Client: The target is a type II toxin-antitoxin system VapC family toxin from a Nitrososphaerota archaeon, and the binder is a nanobody.
Target sequence: MTSFVFDTGALSLFYADDERLRPLIDKIHGGGARGLLSSVTLCEFYYKTCQSLGRDVATLWSRQLGERMQVVGADLDLSLSAGMEKCRNNRLSLADSYALALSKRVGGILLTTDSELAKSKEARVRHFEV
Starting nanobody, the first parent sequence: EVQLVESGGGLVQTGDSLRLSCAASGSAEDVLFTAWFRQAPGKQRELVARVDPEGNTKYADFAKVRFTISRDTAKQTVYLQMSSLRPEDTAVYYCAVVKVFAFYWGQGTQVTVSS

A model of the two together, with the target as the first chain:
């Protein structure tokens, strides 16, 4: 079963009704794949949505993500792995470091809008240009 | 899905009024609200005003006195009436429809307020 790990940009594309994500989301909802995000990514999604669209939308959409995807907590092992990713490439945001670490942990495909992550040789990455 | 077309922007003088229009097409199901946002050069996009399907409105502090959001449900159109315009109101104004599971933006309309 394929696992897809979302960064904040990929979540934004999903909520923008982007056609490229629709088949992936359908596969996750149909049980043919897993959708995952770290709790750090969820936090970033929340505050960016809250700042742009308001607290009510941020809360609604974040709860939807918790029901429809697997939110993975930043336990000790994930935090150290994310720290190593950041150490190796200081250009990564903290949230992206956790997303990359999670994708490696689960052997999944990292879904991203970040062109710097798309150049990474360290993980399987699917880049969506914006 | 929803398509949004803004109109009514332009160059005006301080103290002028301007009415922006946002025509929506597509499904109106699951709409939480329709809103106007603005983005000045070098700044982040910020909420100006929003209106929900029941007609309830919410305004940013800078807009409460001078701007009014309204809608014409028959035409699926939302308006932003701006009065007493100031140079700091210069920005690209974007219309957005926010739904339970998605949001949609227009392309924006430029408003420039000269002294």
């Amino acid at each position: 079963m394929t696992s897809f790990v979302f960064d904040t940009g990929a979540l934004s594309l999903f909520y923008a009704d982007d056609e490229r994500l629709r088949p992936l989301i359908d596969k996750i909802h149909g049980g043919g794949a897993r959708g995952l995000l770290s709790s750090v990514t969820l936090c970033e999604f929340y505050y960016k949505t809250c700042q742009s669209l308001g607290r009510d939308v941020a809360t609604l959409w974040s709860r939807q993500l918790g029901e429809r995807m697997q939110v993975v907590g930043a336990d000790l092992d994930l935090s150290l792995s994310a720290g190593m990713e950041k150490c190796r490439n200081n250009r990564l945001s903290l949230a992206d470091s956790y997303a990359l670490a999670l994708s490696k942990r689960v052997g999944g495909i990292l879904l991203t809008t970040d062109s710097e992550l798309a150049k990474s040789k360290e993980a399987r990455v699917r880049h969506f240009e914006v | 899905e929803v398509q949004l077309v803004e109109s009514g922007g332009g160059l005006v003088q301080t103290g002028d009024s301007l009415r922006l229009s946002c025509a929506a097409s597509g499904s109106a199901e699951d709409v939480l609200f329709t809103a106007w946002f603005r983005q000045a050069p070098g700044k982040q996009r910020e909420l100006v005003a929003r209106v929900d399907p029941e007609g309830n409105t919410k305004y940013a502090d800078f807009a409460k006195v001078r701007f009014t959001i309204s809608r014409d449900t028959a035409k699926q159109t939302v308006y932003l009436q701006m009065s007493s315009l100031r140079p700091e109101d210069t920005a690209v104004y974007y219309c957005a429809v926010v739904k339970v599971f998605a949001f949609y933006w227009g392309q924006g309309t430029q408003v420039t307020v000269s002294s």
The structures, and every effect on binding discussed here, are computed rather than measured. Numbering runs sequentially along each chain. The first trial makes one substitution in CDR3, V100→L. How does it fare?

Consultant: It scores below the parent sequence, a plain loss in predicted binding, so V100 stays. In the parent, the side chain of V100 rests against the target's L60, while its backbone hydrogen-bonds to the target's W61 and Q64. With L100, the model has no dependable placement for the complex. Leucine is just as greasy but larger, so a likely reason is that this spot has little spare room.

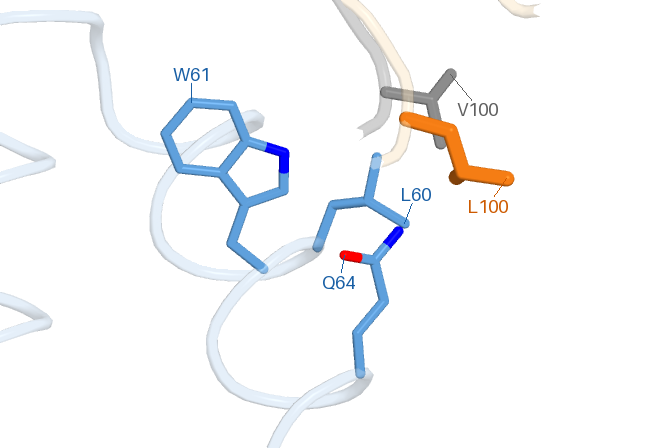
Close-up of V100→L with target residues L60, W61 and Q64; the old side chain is gray, the new one orange and the target blue. These views use one predicted model apiece and draw its polar contacts as dashes; the text follows the consensus of the predictions, so the two can differ.

Client: The next trial moves to CDR1 and changes two neighbors together, L32→Y + F33→Y. What does the model say?

Consultant: The pair is predicted to boost binding by a large margin, and it becomes the parent sequence. Before, L32 lies against the target's L60 and F33 against its V57. Afterwards, Y32 hydrogen-bonds to the target's D56 and touches D56, V57 and L60. Y33 keeps V57, and its side chain adds a hydrogen bond to the backbone of the target's L53. Nearby, the binder's F103 gains contact with L53 while F37 loses it. Tyrosine offers both an aromatic ring and a polar hydroxyl, which plausibly suits this mixed surface, but the trial cannot say which tyrosine matters more.

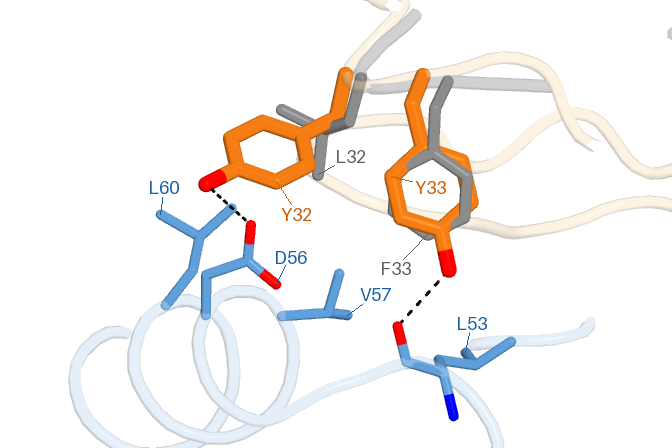
Close-up of L32→Y + F33→Y with target residues L53, D56, V57 and L60.

Client: Now Y32→D, alone, on that new parent. Is an acid acceptable in CDR1 here?

Consultant: No, it is predicted to be strongly harmful, and Y32 is kept. Y32 has been bonding to the target's D56 and covering V57 and L60. With D32, the modelled complex loses its well-defined arrangement. Aspartate would bring a negative charge towards the target's own negative D56, and that repulsion is a reasonable suspect.

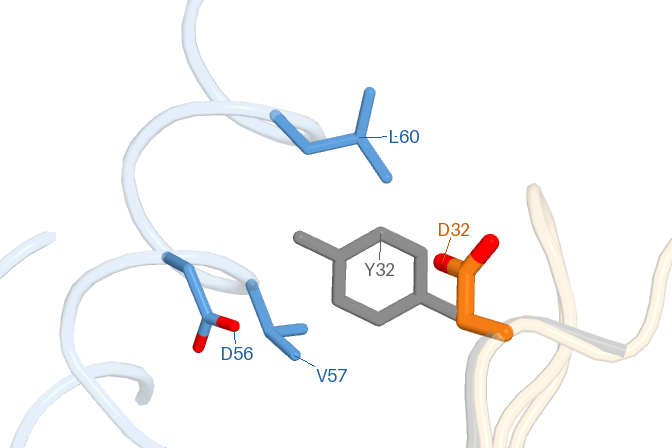
Close-up of Y32→D, laid onto the earlier design's pose, with target residues D56, V57 and L60.

Client: The following trial pairs a CDR1 change with a CDR3 change: Y33→F + A102→L. Better or worse?

Consultant: It ranks far worse than the parent sequence, which therefore stands. Y33 holds the backbone of the target's L53 and lies on V57; A102 only grazes the target's Y15, D17 and W61. Neither replacement can be placed reliably. Phenylalanine lacks the hydroxyl that reaches L53, and leucine is much bulkier than alanine. Either could be to blame, since the two arrive together.

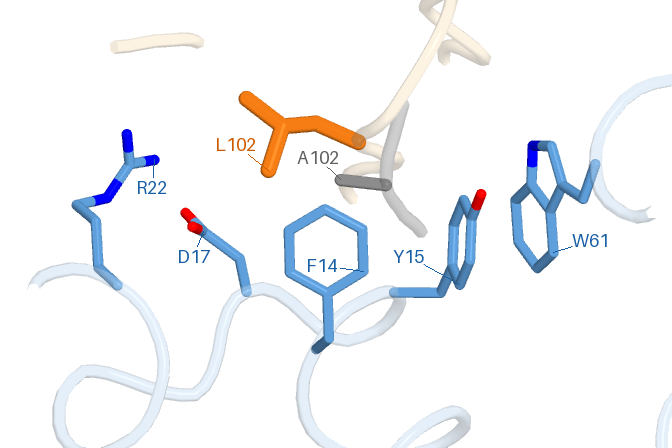
Close-up of A102→L with target residues F14, Y15, D17, R22 and W61.

Client: Two more CDR3 positions change at once: F101→I + Y104→N. Does the model accept them?

Consultant: It does not; the pair is much less likely to bind, by the model, and the parent sequence is unchanged. F101 lies along the target's Q64 and R68, while Y104 hydrogen-bonds to the target's D17 and packs against it. After the change, neither contact can be read with confidence. Both substitutions remove an aromatic ring, which may be the shared weakness, though this trial cannot separate them.

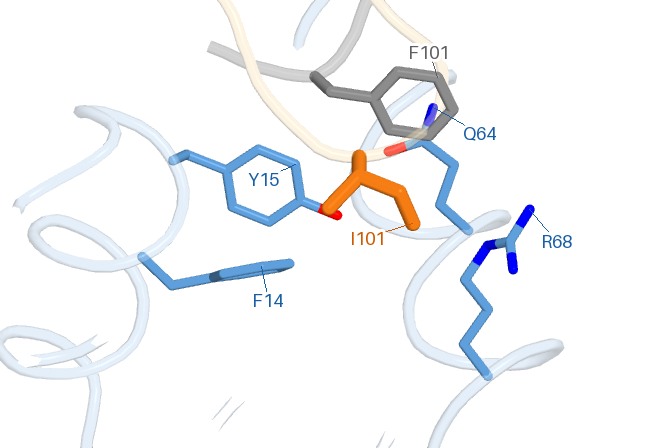
Close-up of F101→I with target residues F14, Y15, Q64 and R68.

Client: What about Y32→T + V100→F, which shrinks a side chain in CDR1 and enlarges one in CDR3?

Consultant: Predicted binding drops sharply, so both original residues remain. Y32 supplies the contacts with the target's D56, V57 and L60, and V100 the backbone hydrogen bonds to W61 and Q64. The model finds no trustworthy arrangement for the double variant. Phenylalanine is larger still than the leucine that already fails at 100, so crowding there is a fair guess, but T32 may share the blame.

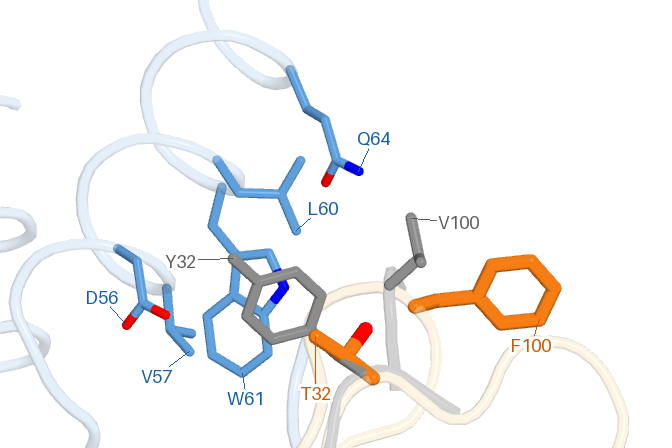
Close-up of Y32→T + V100→F, laid onto the earlier design's pose, with target residues D56, V57, L60, W61 and Q64.

Client: A102 comes up again, this time by itself, as A102→P. What happens?

Consultant: The variant scores far below the parent sequence, and A102 stays. The alanine makes only slight contact with the target's Y15, D17 and W61, so lost side-chain contact hardly explains so large a fall. Proline stiffens the backbone, and a CDR3 loop that can no longer take its modelled shape is the likelier cause. The predicted complex is indeed no longer well defined.

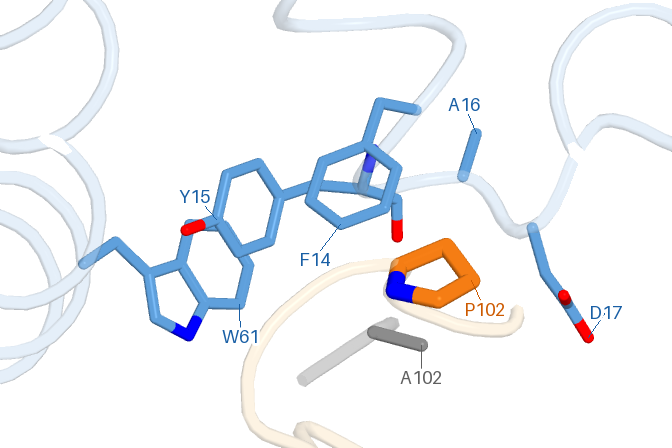
Close-up of A102→P, laid onto the earlier design's pose, with target residues F14, Y15, A16, D17 and W61.

Client: Next is Y104→A, also alone, at the end of the same loop. How much does that side chain count?

Consultant: A great deal, by the model: the substitution is predicted to diminish binding severely, and Y104 is retained. Tyrosine both hydrogen-bonds to and packs on the target's D17. A104 has no lasting contact with the target at all. Alanine has neither ring nor hydroxyl, so the simplest inference is that this lost anchor costs the binding.

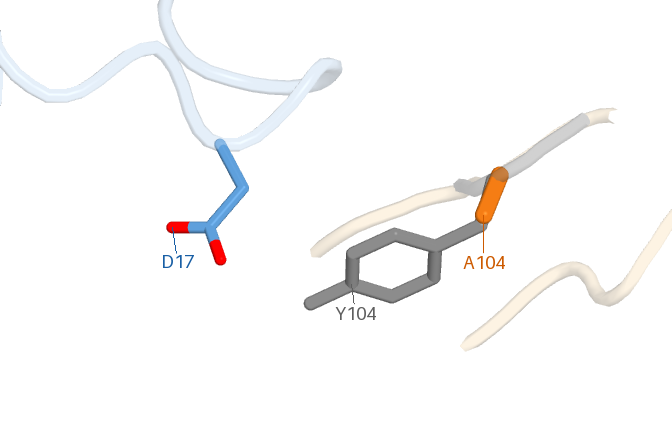
Close-up of Y104→A with target residue D17.

Client: Then Y32→K + F103→Y, one change in CDR1 and one in CDR3. Could a positive charge work at 32?

Consultant: Not in this combination, which ranks far worse and leaves the parent sequence in place. Y32 contacts the target's D56, V57 and L60. F103 pairs backbone to backbone with the target's Y15 and packs on Y15, A16, L53 and W61. Neither new residue is placed with confidence. Lysine is opposite in charge to D56, yet that attraction evidently does not rescue the pair. Which substitution does the damage remains open.

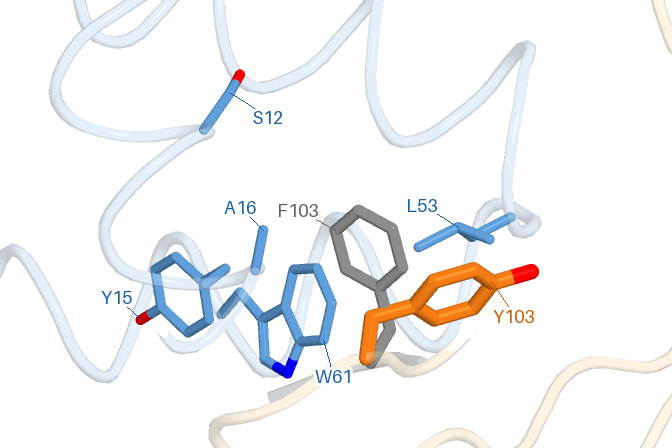
Close-up of F103→Y, laid onto the earlier design's pose, with target residues S12, Y15, A16, L53 and W61.

Client: Consider Y33→F + F101→R. Is this exchange tolerated?

Consultant: It scores below the parent sequence, plainly though not drastically, and is not carried forward. F33 still rests on the target's V57 but gives up Y33's hydrogen bond to the backbone of L53. R101 replaces F101's packing on Q64 and R68 with a positive charge close to the target's positive R68. The binder's F103 also loses L53. The missing hydrogen bond and the like charges are both plausible costs, and they cannot be told apart here.

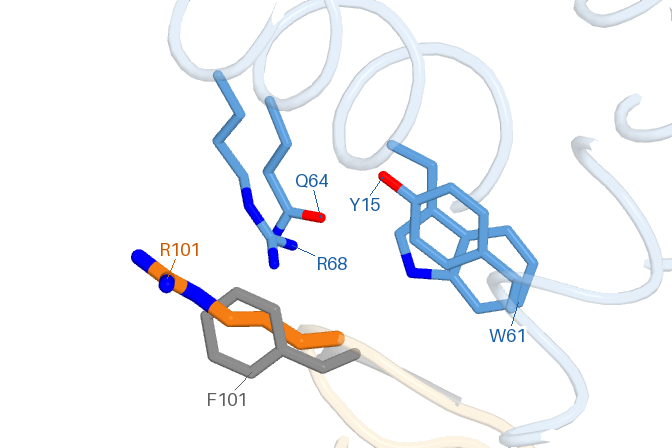
Close-up of F101→R with target residues Y15, W61, Q64 and R68.

Client: The next trial combines CDR1 and CDR2: Y33→S + R50→I. What is the effect?

Consultant: Predicted binding falls steeply, and the parent sequence holds. Y33 serves the target's L53 and V57, and R50 forms a salt bridge with the target's D56. The double variant has no reliable modelled interface. Isoleucine has no charge to offer D56, which probably hurts, but the loss of the tyrosine ring may contribute as much.

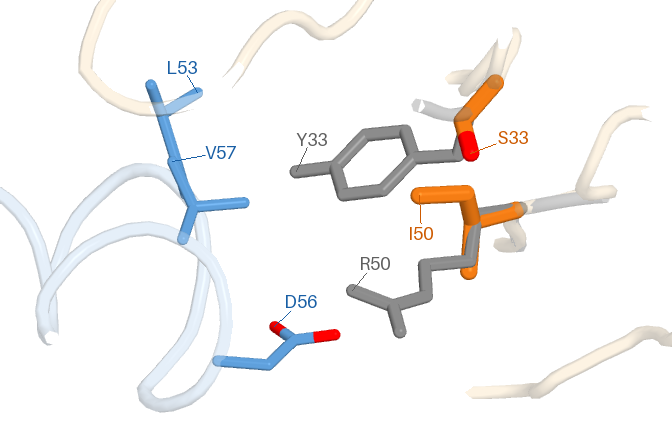
Close-up of Y33→S + R50→I, laid onto the earlier design's pose, with target residues L53, D56 and V57.

Client: V98→I in CDR3 is a gentle change, just a slightly larger greasy side chain. Does it help?

Consultant: It is less likely to bind, by the model, and V98 is kept. The contacts do not explain why. V98 packs on the target's V57 and W61; I98 keeps both and adds L53. More contact does not mean a better prediction here.

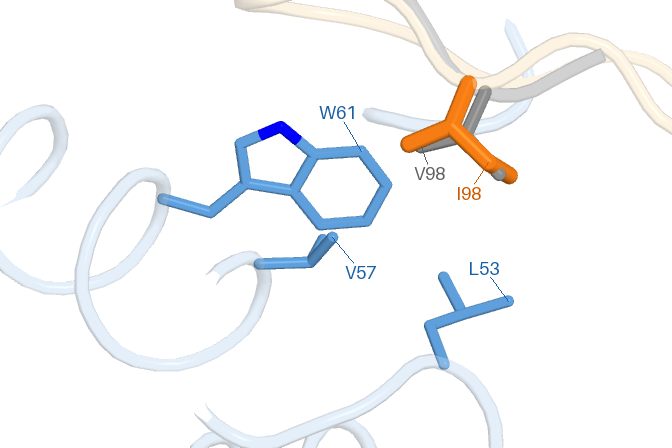
Close-up of V98→I with target residues L53, V57 and W61.

Client: R50→K keeps the positive charge in CDR2. Is charge alone enough?

Consultant: Apparently not: the substitution is predicted to be very harmful, so R50 remains. The arginine's salt bridge with the target's D56 is no longer modelled with any certainty once lysine takes its place. Both residues are positive, so the difference may lie in arginine's larger, differently shaped charged group.

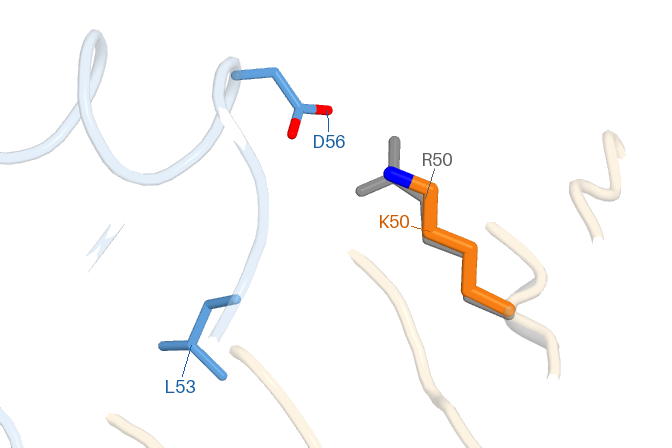
Close-up of R50→K, laid onto the earlier design's pose, with target residues L53 and D56.

Client: F101→R returns, now with a different partner: F101→R + F103→I. Where does it rank?

Consultant: Above the parent sequence, by a clear margin; the pair is carried forward. R101 again sits near the target's like-charged R68, in place of F101's packing on Q64 and R68. I103 keeps the backbone pairing with the target's Y15 and the packing on L53 and W61, but drops side-chain contact with Y15 and A16. The binder's F37 gains L53. Isoleucine is still greasy, which may be why it suits L53 and W61, but the gain belongs to the pair.

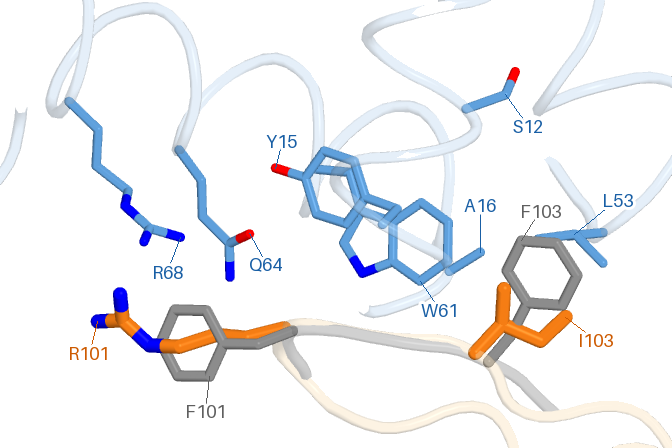
Close-up of F101→R + F103→I with target residues S12, Y15, A16, L53, W61, Q64 and R68.

Client: On this new parent, CDR1 takes E29→L + Y33→F. Any benefit?

Consultant: None; the variant is predicted to weaken binding greatly, and the parent sequence stays. E29 has no lasting contact with the target, whereas Y33 bonds to the backbone of L53 and packs on V57. The modelled complex loses its clear arrangement. Losing the tyrosine hydroxyl is one candidate reason, but the effect of L29 is not isolated.

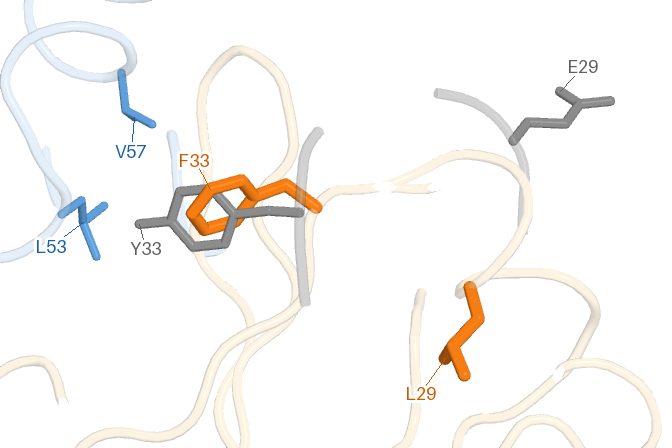
Close-up of E29→L + Y33→F, laid onto the earlier design's pose, with target residues L53 and V57.

Client: And Y32→I, alone? It removes the hydroxyl that reaches D56.

Consultant: Even so, it is predicted to be helpful, ranking clearly better than the parent sequence, and it is adopted. Y32's hydrogen bond to the target's D56 and its packing on D56 and L60 disappear, while I32 keeps V57. The binder's V100 now packs on L60. A greasy side chain seems to suit V57 here, and the bond to D56 seems dispensable at this position.

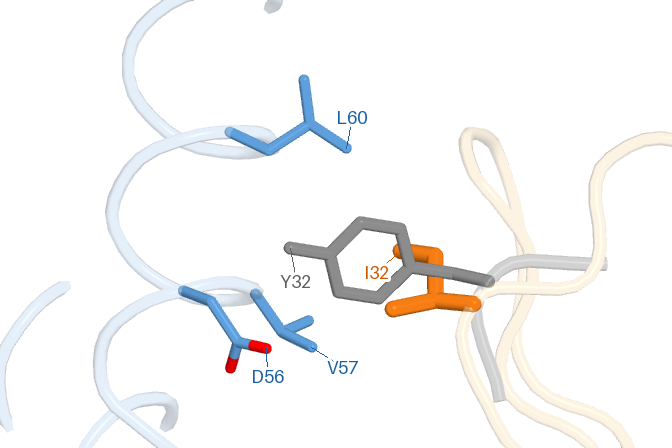
Close-up of Y32→I with target residues D56, V57 and L60.

Client: With the trials complete, which sequence stands as the best?

Consultant: The one carrying I32, Y33, R101 and I103. It is predicted to bind far better than the starting nanobody, with a confidently modelled interface.
Final nanobody: EVQLVESGGGLVQTGDSLRLSCAASGSAEDVIYTAWFRQAPGKQRELVARVDPEGNTKYADFAKVRFTISRDTAKQTVYLQMSSLRPEDTAVYYCAVVKVRAIYWGQGTQVTVSS

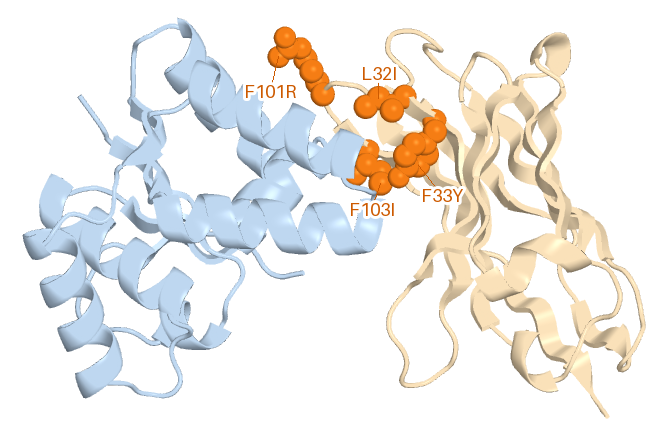
The whole final complex, with the target pale blue, the binder pale orange and the side chains that differ from the start as orange spheres.

Client: What, then, does this target want from a binder?

Consultant: The predictions favor a greasy core with a few exact polar anchors. At 32, isoleucine against the target's V57 ranks best; aspartate is strongly disfavored, and threonine and lysine fail only in company. At 33, they favor tyrosine, which reaches the backbone of L53, though every test of this position includes a second change.

Position 50 needs arginine for D56, since even lysine fails alone. Position 104 needs a side chain that can hold D17, as tyrosine does and alanine cannot.

In CDR3, valine is preferred at 98 and 100. Larger greasy residues do worse there, although phenylalanine at 100 is tested only alongside T32. Small, flexible alanine suits 102, where proline is clearly harmful. Isoleucine at 103 works with arginine at 101, but their separate contributions are unknown, and R101 still lies near the like-charged R68.

The main things to avoid are an acid facing D56, added bulk at 98 or 100, a rigid residue at 102, and the loss of the anchors at 50 and 104.